# Shaping a minibinder for a Pseudomonas GapS6a family protein

The target is a GapS6a family protein from Pseudomonas.

Target sequence: MDFITTGLIASSVYDILKAGLKVTSGELTKRLTRWLKEDVITQALVSEINTLGINDDMSEKAISERLKQSKNISDILDKINSSPAITQSKFNDITQNHSGNGDNIAGNIITINHK

Starting binder sequence: SNFINKIKEIIKKYIRKYITLMLKVLDKIYDKASPELKQKIQNVMNELELQKVLAREAESSKQIKKVIKIVIKLSKAFIKVVKEFIKQN

Backbone model:
């Protein structure tokens, strides 16, 4: 099962900051749509991230370590990882819906996260 | 051995650089893409972010090989998305 982790968030935050952008719900969701499906939870996550003093001089590893230090981040991630949306994504990866179009291209991308 | 680990780290670094290049291109075209294409771009970006982390965390040759296989599939998907973007614009 593919869970959202502090490492995954750090990777996205690093990329956003290196592009000269601010860490917003929109920018984070663009990269992590598979996991960040509920606006309220995503906004709570972004709010907490922006309290941690993360900046564009930090390495991805340093960002990850800063995220790991926050219990609030950990609690939010646990809530996301327990949601039915994550369970549904796993079933789509396994069963693959081919409703009238081949999965040779875009369909495989959607479910390319395999076991 | 220290030599094998050095080779693994070089491979992982190259994989992550390649993923980063694809992510930069996708980020650049995202705002101009149609709503349907935006969703395809997001799907590729999501998987690329995951594989970038897995490449960093991979310790065994088996884990690295698995990341390479997926990144090859993602590079094909990336090309198709970019081609679709060019056709629409």
């Amino acid at each position: 099962m593919d869970f959202i982790t502090t490492g995954l968030i750090a990777s996205s935050v690093y990329d956003i900051l290196k592009a000269g952008l601010k860490v917003t719900s929109g920018e984070l969701t663009k990269r992590l749509t598979r996991w960040l499906k509920e606006d309220v939870i995503t906004q709570a996550l972004v709010s907490e991230i922006n309290t941690l003093g993360i900046n564009d001089d930090m390495s991805e590893k340093a960002i990850s370590e800063r995220l790991k230090q926050s219990k609030n981040i950990s609690d939010i991630l646990d809530k996301i990882n327990s949601s039915p949306a994550i369970t549904q994504s796993k079933f789509n990866d396994i069963t693959q819906n081919h409703s009238g179009n081949g999965d040779n291209i875009a369909g495989n991308i959607i479910t390319i996260n395999h076991k | 051995s220290n030599f094998i680990n050095k080779i693994k780290e070089i491979i992982k670094k190259y994989i992550r650089k390649y993923i980063t290049l694809m992510l930069k291109v996708l980020d650049k075209i995202y705002d101009k893409a149609s709503p349907e294409l935006k969703q395809k771009i997001q799907n590729v970006m999501n998987e690329l972010e995951l594989q970038k982390v897995l490449a960093r965390e991979a310790e065994s040759s088996k884990q690295i090989k698995k990341v390479i296989k997926i990144v090859i599939k993602l590079s094909k998907a990336f090309i198709k998305v970019v081609k679709e973007f060019i056709k629409q614009n």

Every structure and every effect on binding below is a computational prediction, not a measurement.

## Helix 2 and the target's charged residues

What does R56N do on the binder's helix 2, where the arginine rests against target E60 and forms a salt bridge with it?

Prediction: The design is about level with the start by the score, so R56 stays. The asparagine has no lasting target contact, and the binder's placement shifts. This salt bridge appears dispensable.

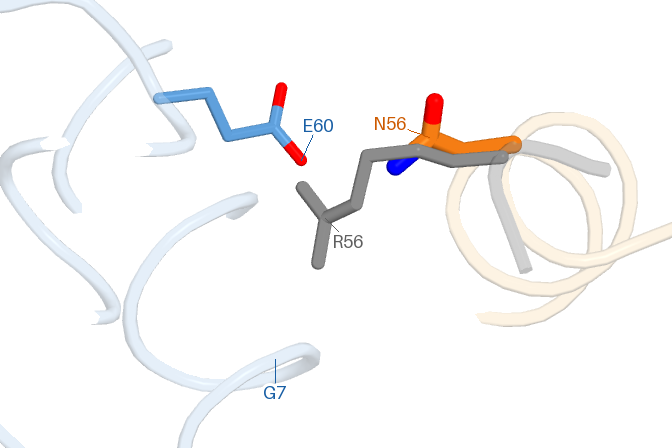
Binder R56N near target G7 and E60, with the old side chain in gray, the new one in orange and target residues in blue. Each close-up shows one of several predicted models, with close polar atoms joined by dashes; some don't hold up in repeat predictions, and the text doesn't count them.

How does K52E fare, given that the binder's lysine hydrogen-bonds to target S11 and pairs with target D15?

Prediction: The replacement is expected to hurt and is dropped. No reliable bound arrangement emerges, so the new contacts are unknown. Repulsion between the glutamate and target D15 is a plausible cause.

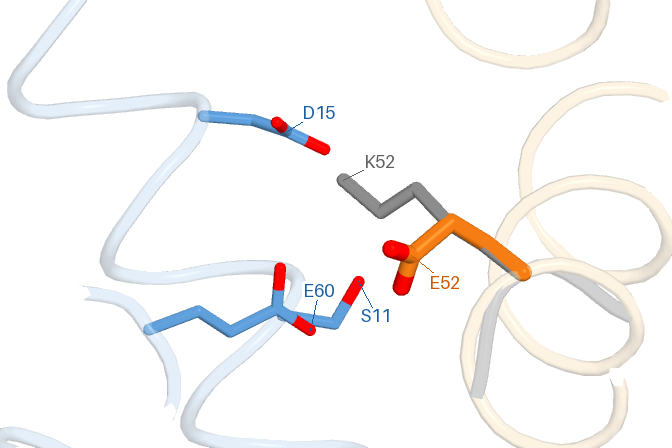
Binder K52E, overlaid on the earlier design's pose, with target S11, D15 and E60.

What about Q42E, at a binder glutamine that only grazes target K30 and T33?

Prediction: Predicted affinity rises, making this the running best. The binder moves and its E42 settles against target K30. A negative charge probably suits the lysine, although no salt bridge appears.

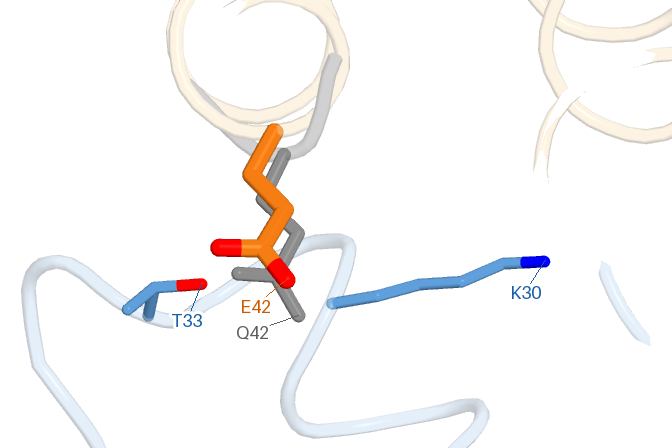
Binder Q42E beside target K30 and T33.

Binder E49 hydrogen-bonds to target S11, lies against S12 and R31, and forms a salt bridge with R31, but sits near the target's negative D15. What follows from E49M?

Prediction: The design outperforms the running best in silico and takes its place. Methionine lies against target S11, S12 and R31, likely filling the site without repelling D15. As the binder shifts, its R16 pairs with target E60 and its N46 gains a hydrogen bond to target T33. Meanwhile, binder M45 leaves target K30, binder N46 loses a hydrogen bond to the target's R31 backbone, and binder K52 loses a salt bridge to target E60.

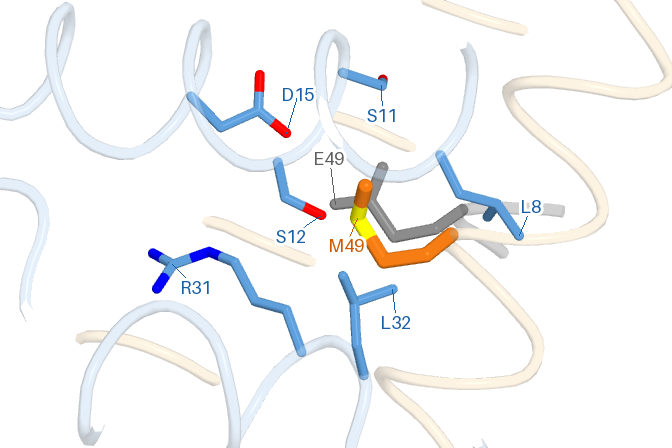
Binder E49M among target L8, S11, S12, D15, R31 and L32.

## Charges across the three helices

On the binder's helix 1, R16 now forms a salt bridge with target E60. What happens with R16Q?

Prediction: This is a predicted loss, and R16 is retained. The glutamine finds no steady partner and the pose changes, suggesting that the charge pair helps this version of the binder.

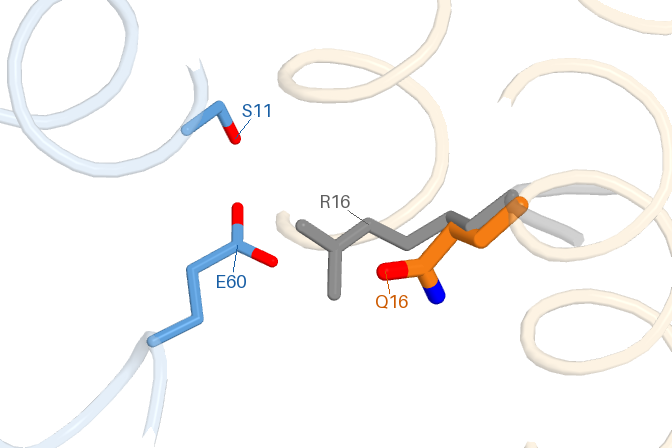
Binder R16Q with target S11 and E60.

What does E47V do on helix 2, where the binder's glutamate makes a salt bridge to target R34?

Prediction: Predicted affinity falls sharply, so E47 stays. Valine touches target I109 instead. In the altered pose, binder M45 returns to target K30, while binder R16 separates from target E60. The added packing seems a poor trade for the lost charge pairs.

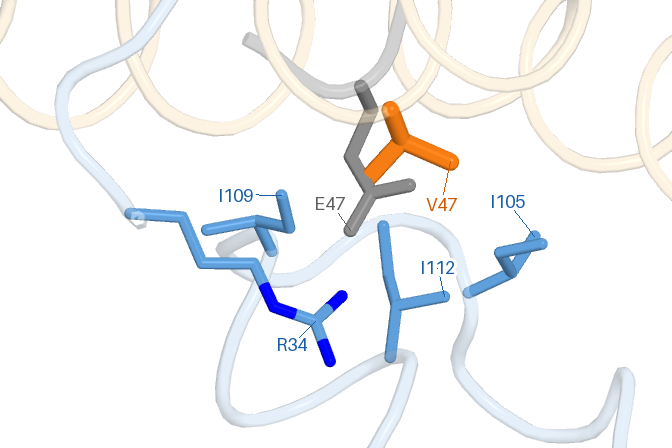
Binder E47V with target R34, I105, I109 and I112.

Does E84G matter, at a position on the binder's helix 3 with no regular target contact?

Prediction: Little changes by the score, and the running best stands. Glycine makes no regular contact either. It can destabilize helices, but no such cost is evident here.

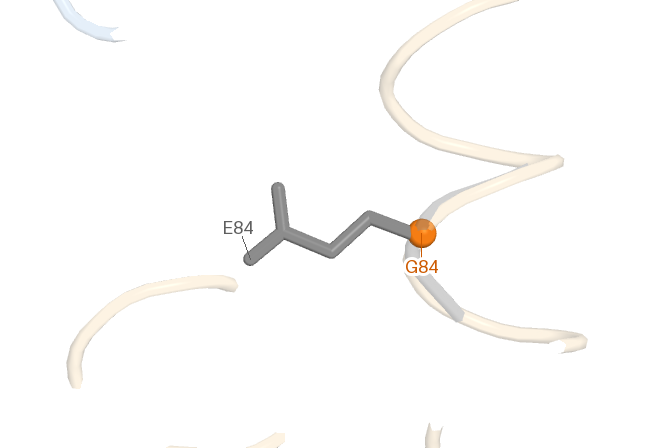
Binder E84G, with the old binder overlaid on the new pose and no target residue near enough to draw.

## The middle of helix 2

Binder M49 lies against target S11, S12 and R31. How does M49S compare?

Prediction: It is inferior by the score, and methionine remains. Serine only brushes target L8, S12 and R31, while the binder shifts and its M45 meets target K30. Serine also avoids repelling target D15, so methionine's advantage probably involves its length and nonpolar surface as well.

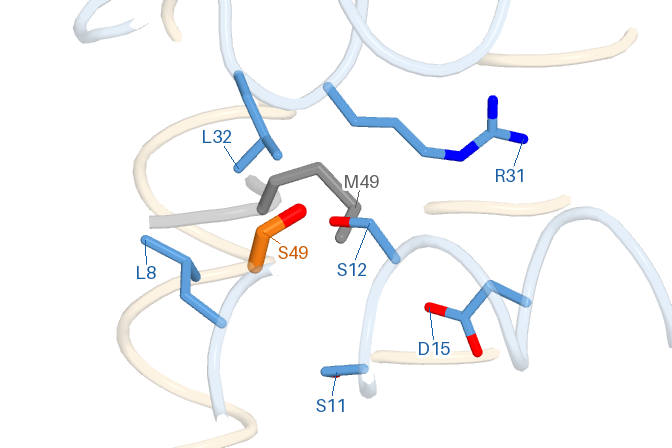
Binder M49S among target L8, S11, S12, D15, R31 and L32.

Next door, binder L50 makes glancing contact with target D2, L8, R34 and W35. What comes of L50F?

Prediction: A large predicted loss rules it out. The ring presses against target D2, L8 and H114, but the binder moves and its N46 loses a hydrogen bond to target T33. The extra bulk may push the helix out of a more favorable fit.

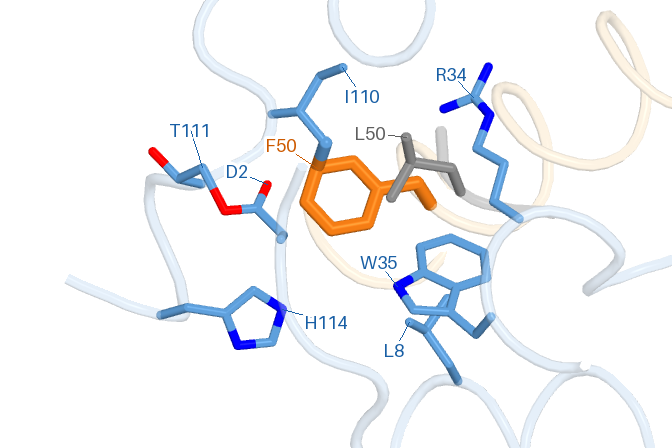
Binder L50F with nearby target residues, including D2, L8, R34, W35 and H114.

In the running best, binder K52 pairs with target D15. What is the effect of K52R?

Prediction: It is expected to help and is carried forward. Arginine keeps the salt bridge and adds a hydrogen bond to target S11, probably because its broad, positive tip can serve both partners. The accompanying shift breaks the pairing of binder R16 with target E60, so that bridge is apparently not essential in every pose.

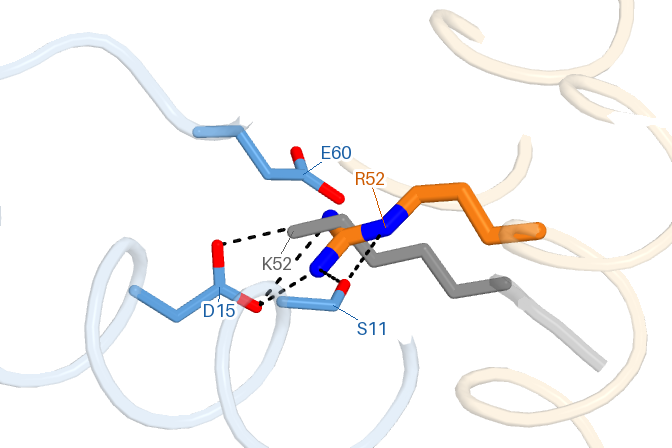
Binder K52R with target S11, D15 and E60.

## Along helix 3

Binder L74 has no consistent target contact in the running best. What does L74M bring?

Prediction: The design is superior by the score and becomes the running best. The pose adjusts, and methionine meets target I105. Its longer, flexible side chain likely reaches a hydrophobic surface that leucine misses.

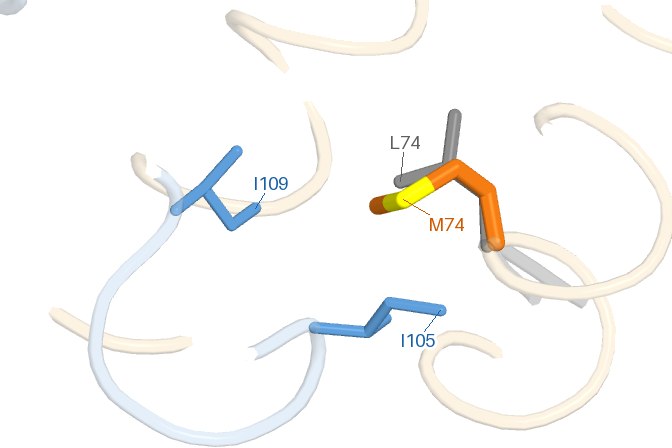
Binder L74M near target I105 and I109.

And K80R, at a binder lysine that likewise lacks a steady target partner?

Prediction: Predicted affinity holds about steady, and the replacement is not adopted. The binder shifts, but the arginine also goes without a lasting contact, which may explain the indifference.

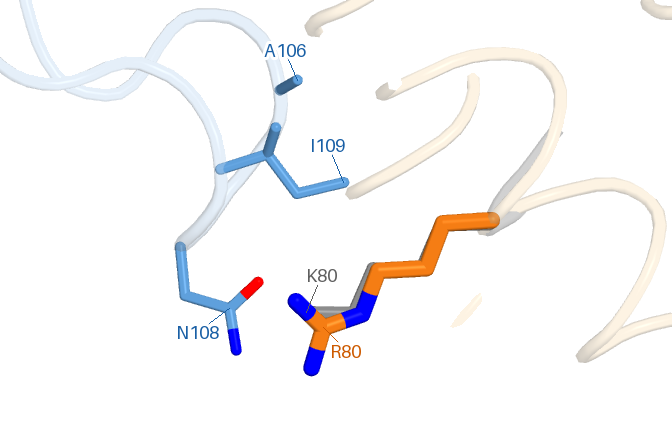
Binder K80R with target A106, N108 and I109.

## The center and ends of helix 2

Binder R56 still forms a salt bridge with target E60. How does R56Q fare in this setting?

Prediction: It roughly ties the running best in silico, leaving R56 in place. Glutamine holds no steady contact, while a shift brings binder M49 against target R31. As with R56N, the bridge seems to contribute little.

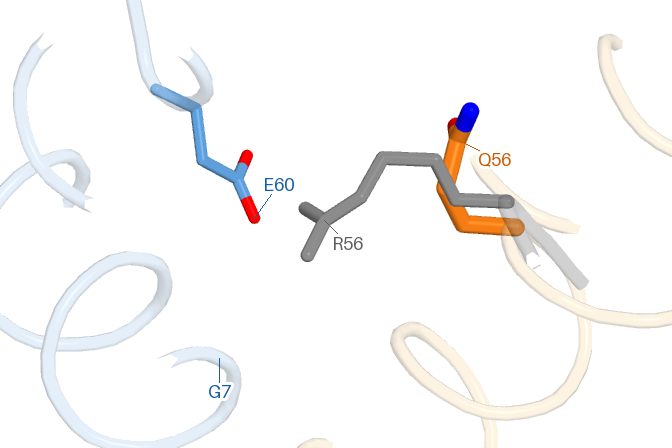
Binder R56Q near target G7 and E60.

Binder M49 now rests on target S11 and S12. What if M49E restores the starting residue?

Prediction: The design underperforms badly in silico and is discarded. Glutamate hydrogen-bonds to target S11 and touches target R31, but again puts negative charge beside target D15. That repulsion, along with the loss of methionine's packing, probably outweighs the hydrogen bond.

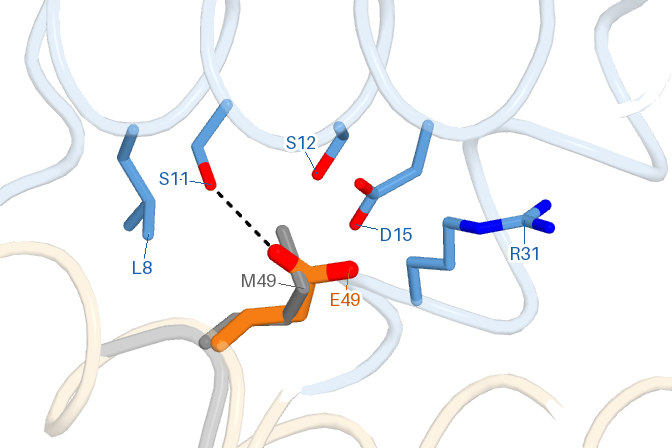
Binder M49E among target L8, S11, S12, D15 and R31.

What does L54Y do where the binder's leucine just skims target D2?

Prediction: It is expected neither to help nor to hurt, so L54 stays. Tyrosine leans on target D2 and hydrogen-bonds to it, and in the shifted pose binder L50 meets target W35. These added contacts do not explain the flat result.

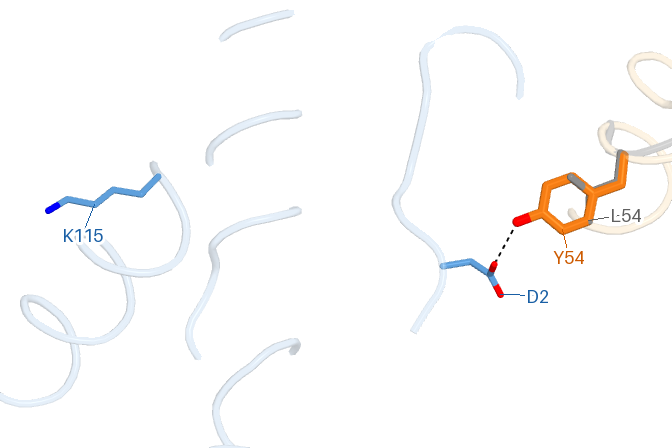
Binder L54Y near target D2 and K115.

Binder E42 sits against target K30 and T33. What happens with E42A?

Prediction: Predicted affinity falls, and E42 is kept. The binder moves, and alanine scarcely reaches either residue. The starting glutamine also made only faint contact, so both reach and negative charge may matter.

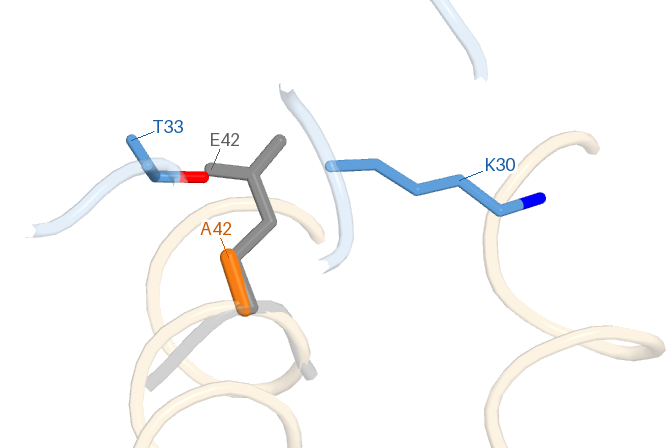
Binder E42A beside target K30 and T33.

How does L54K fare, placing a positive charge where binder L54 lightly touches target D2?

Prediction: There is no clear predicted gain or loss, and the running best is unchanged. Lysine forms a salt bridge with target D2, while target W35 gains contact with binder L50 and loses it with binder N46. Taken with L54Y, this suggests that engaging D2 from here is worth little.

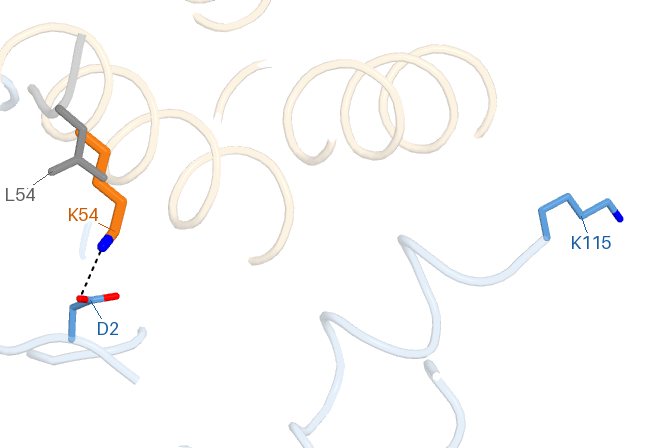
Binder L54K near target D2 and K115.

## The whole interface

The best design overall carries Q42E/E49M/K52R/L74M. It far outperforms the start in silico, and its interface is predicted with confidence.

Final binder sequence: SNFINKIKEIIKKYIRKYITLMLKVLDKIYDKASPELKQKIENVMNELMLQRVLAREAESSKQIKKVIKIVIKMSKAFIKVVKEFIKQN

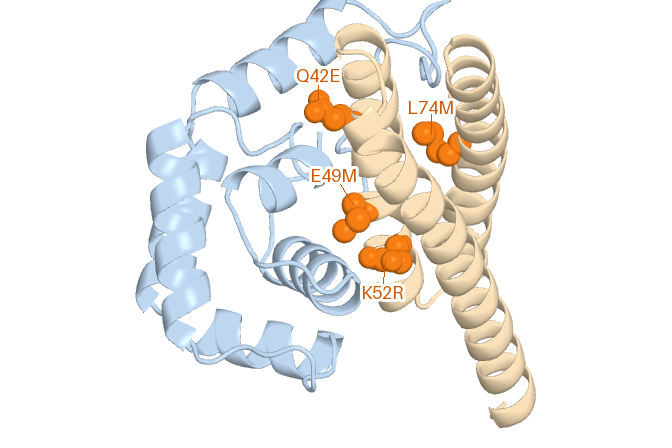
The final complex, with the target in pale blue, the binder in pale orange and side chains that differ from the start as orange spheres.

The predictions favor an interface carried by the binder's helix 2, with charges matched to the target: glutamate at 42 beside target K30, glutamate at 47 paired with target R34, and arginine at 52 engaging target S11 and D15. They prefer long, flexible, nonpolar methionine at binder position 49, over target S11 and S12, and at 74 on helix 3, against target I105.

Other contacts appear in the final model but are untested by replacement. Binder N46 hydrogen-bonds to the target backbone at K30, R31, T33 and R34, and binder V53 covers target L8. On helix 1, binder D27 pairs with target K30 and R31, while binder Y30 rests on that same lysine.

The replacements tried at binder positions 54, 56, 80 and 84 make little predicted difference, and the value of binder R16's salt bridge seems to depend on the pose. The predictions argue against an acidic binder residue at 49 or 52, near target D15, as well as short side chains at 42 or 49, a bulky ring at 50, and giving up the salt bridge at 47.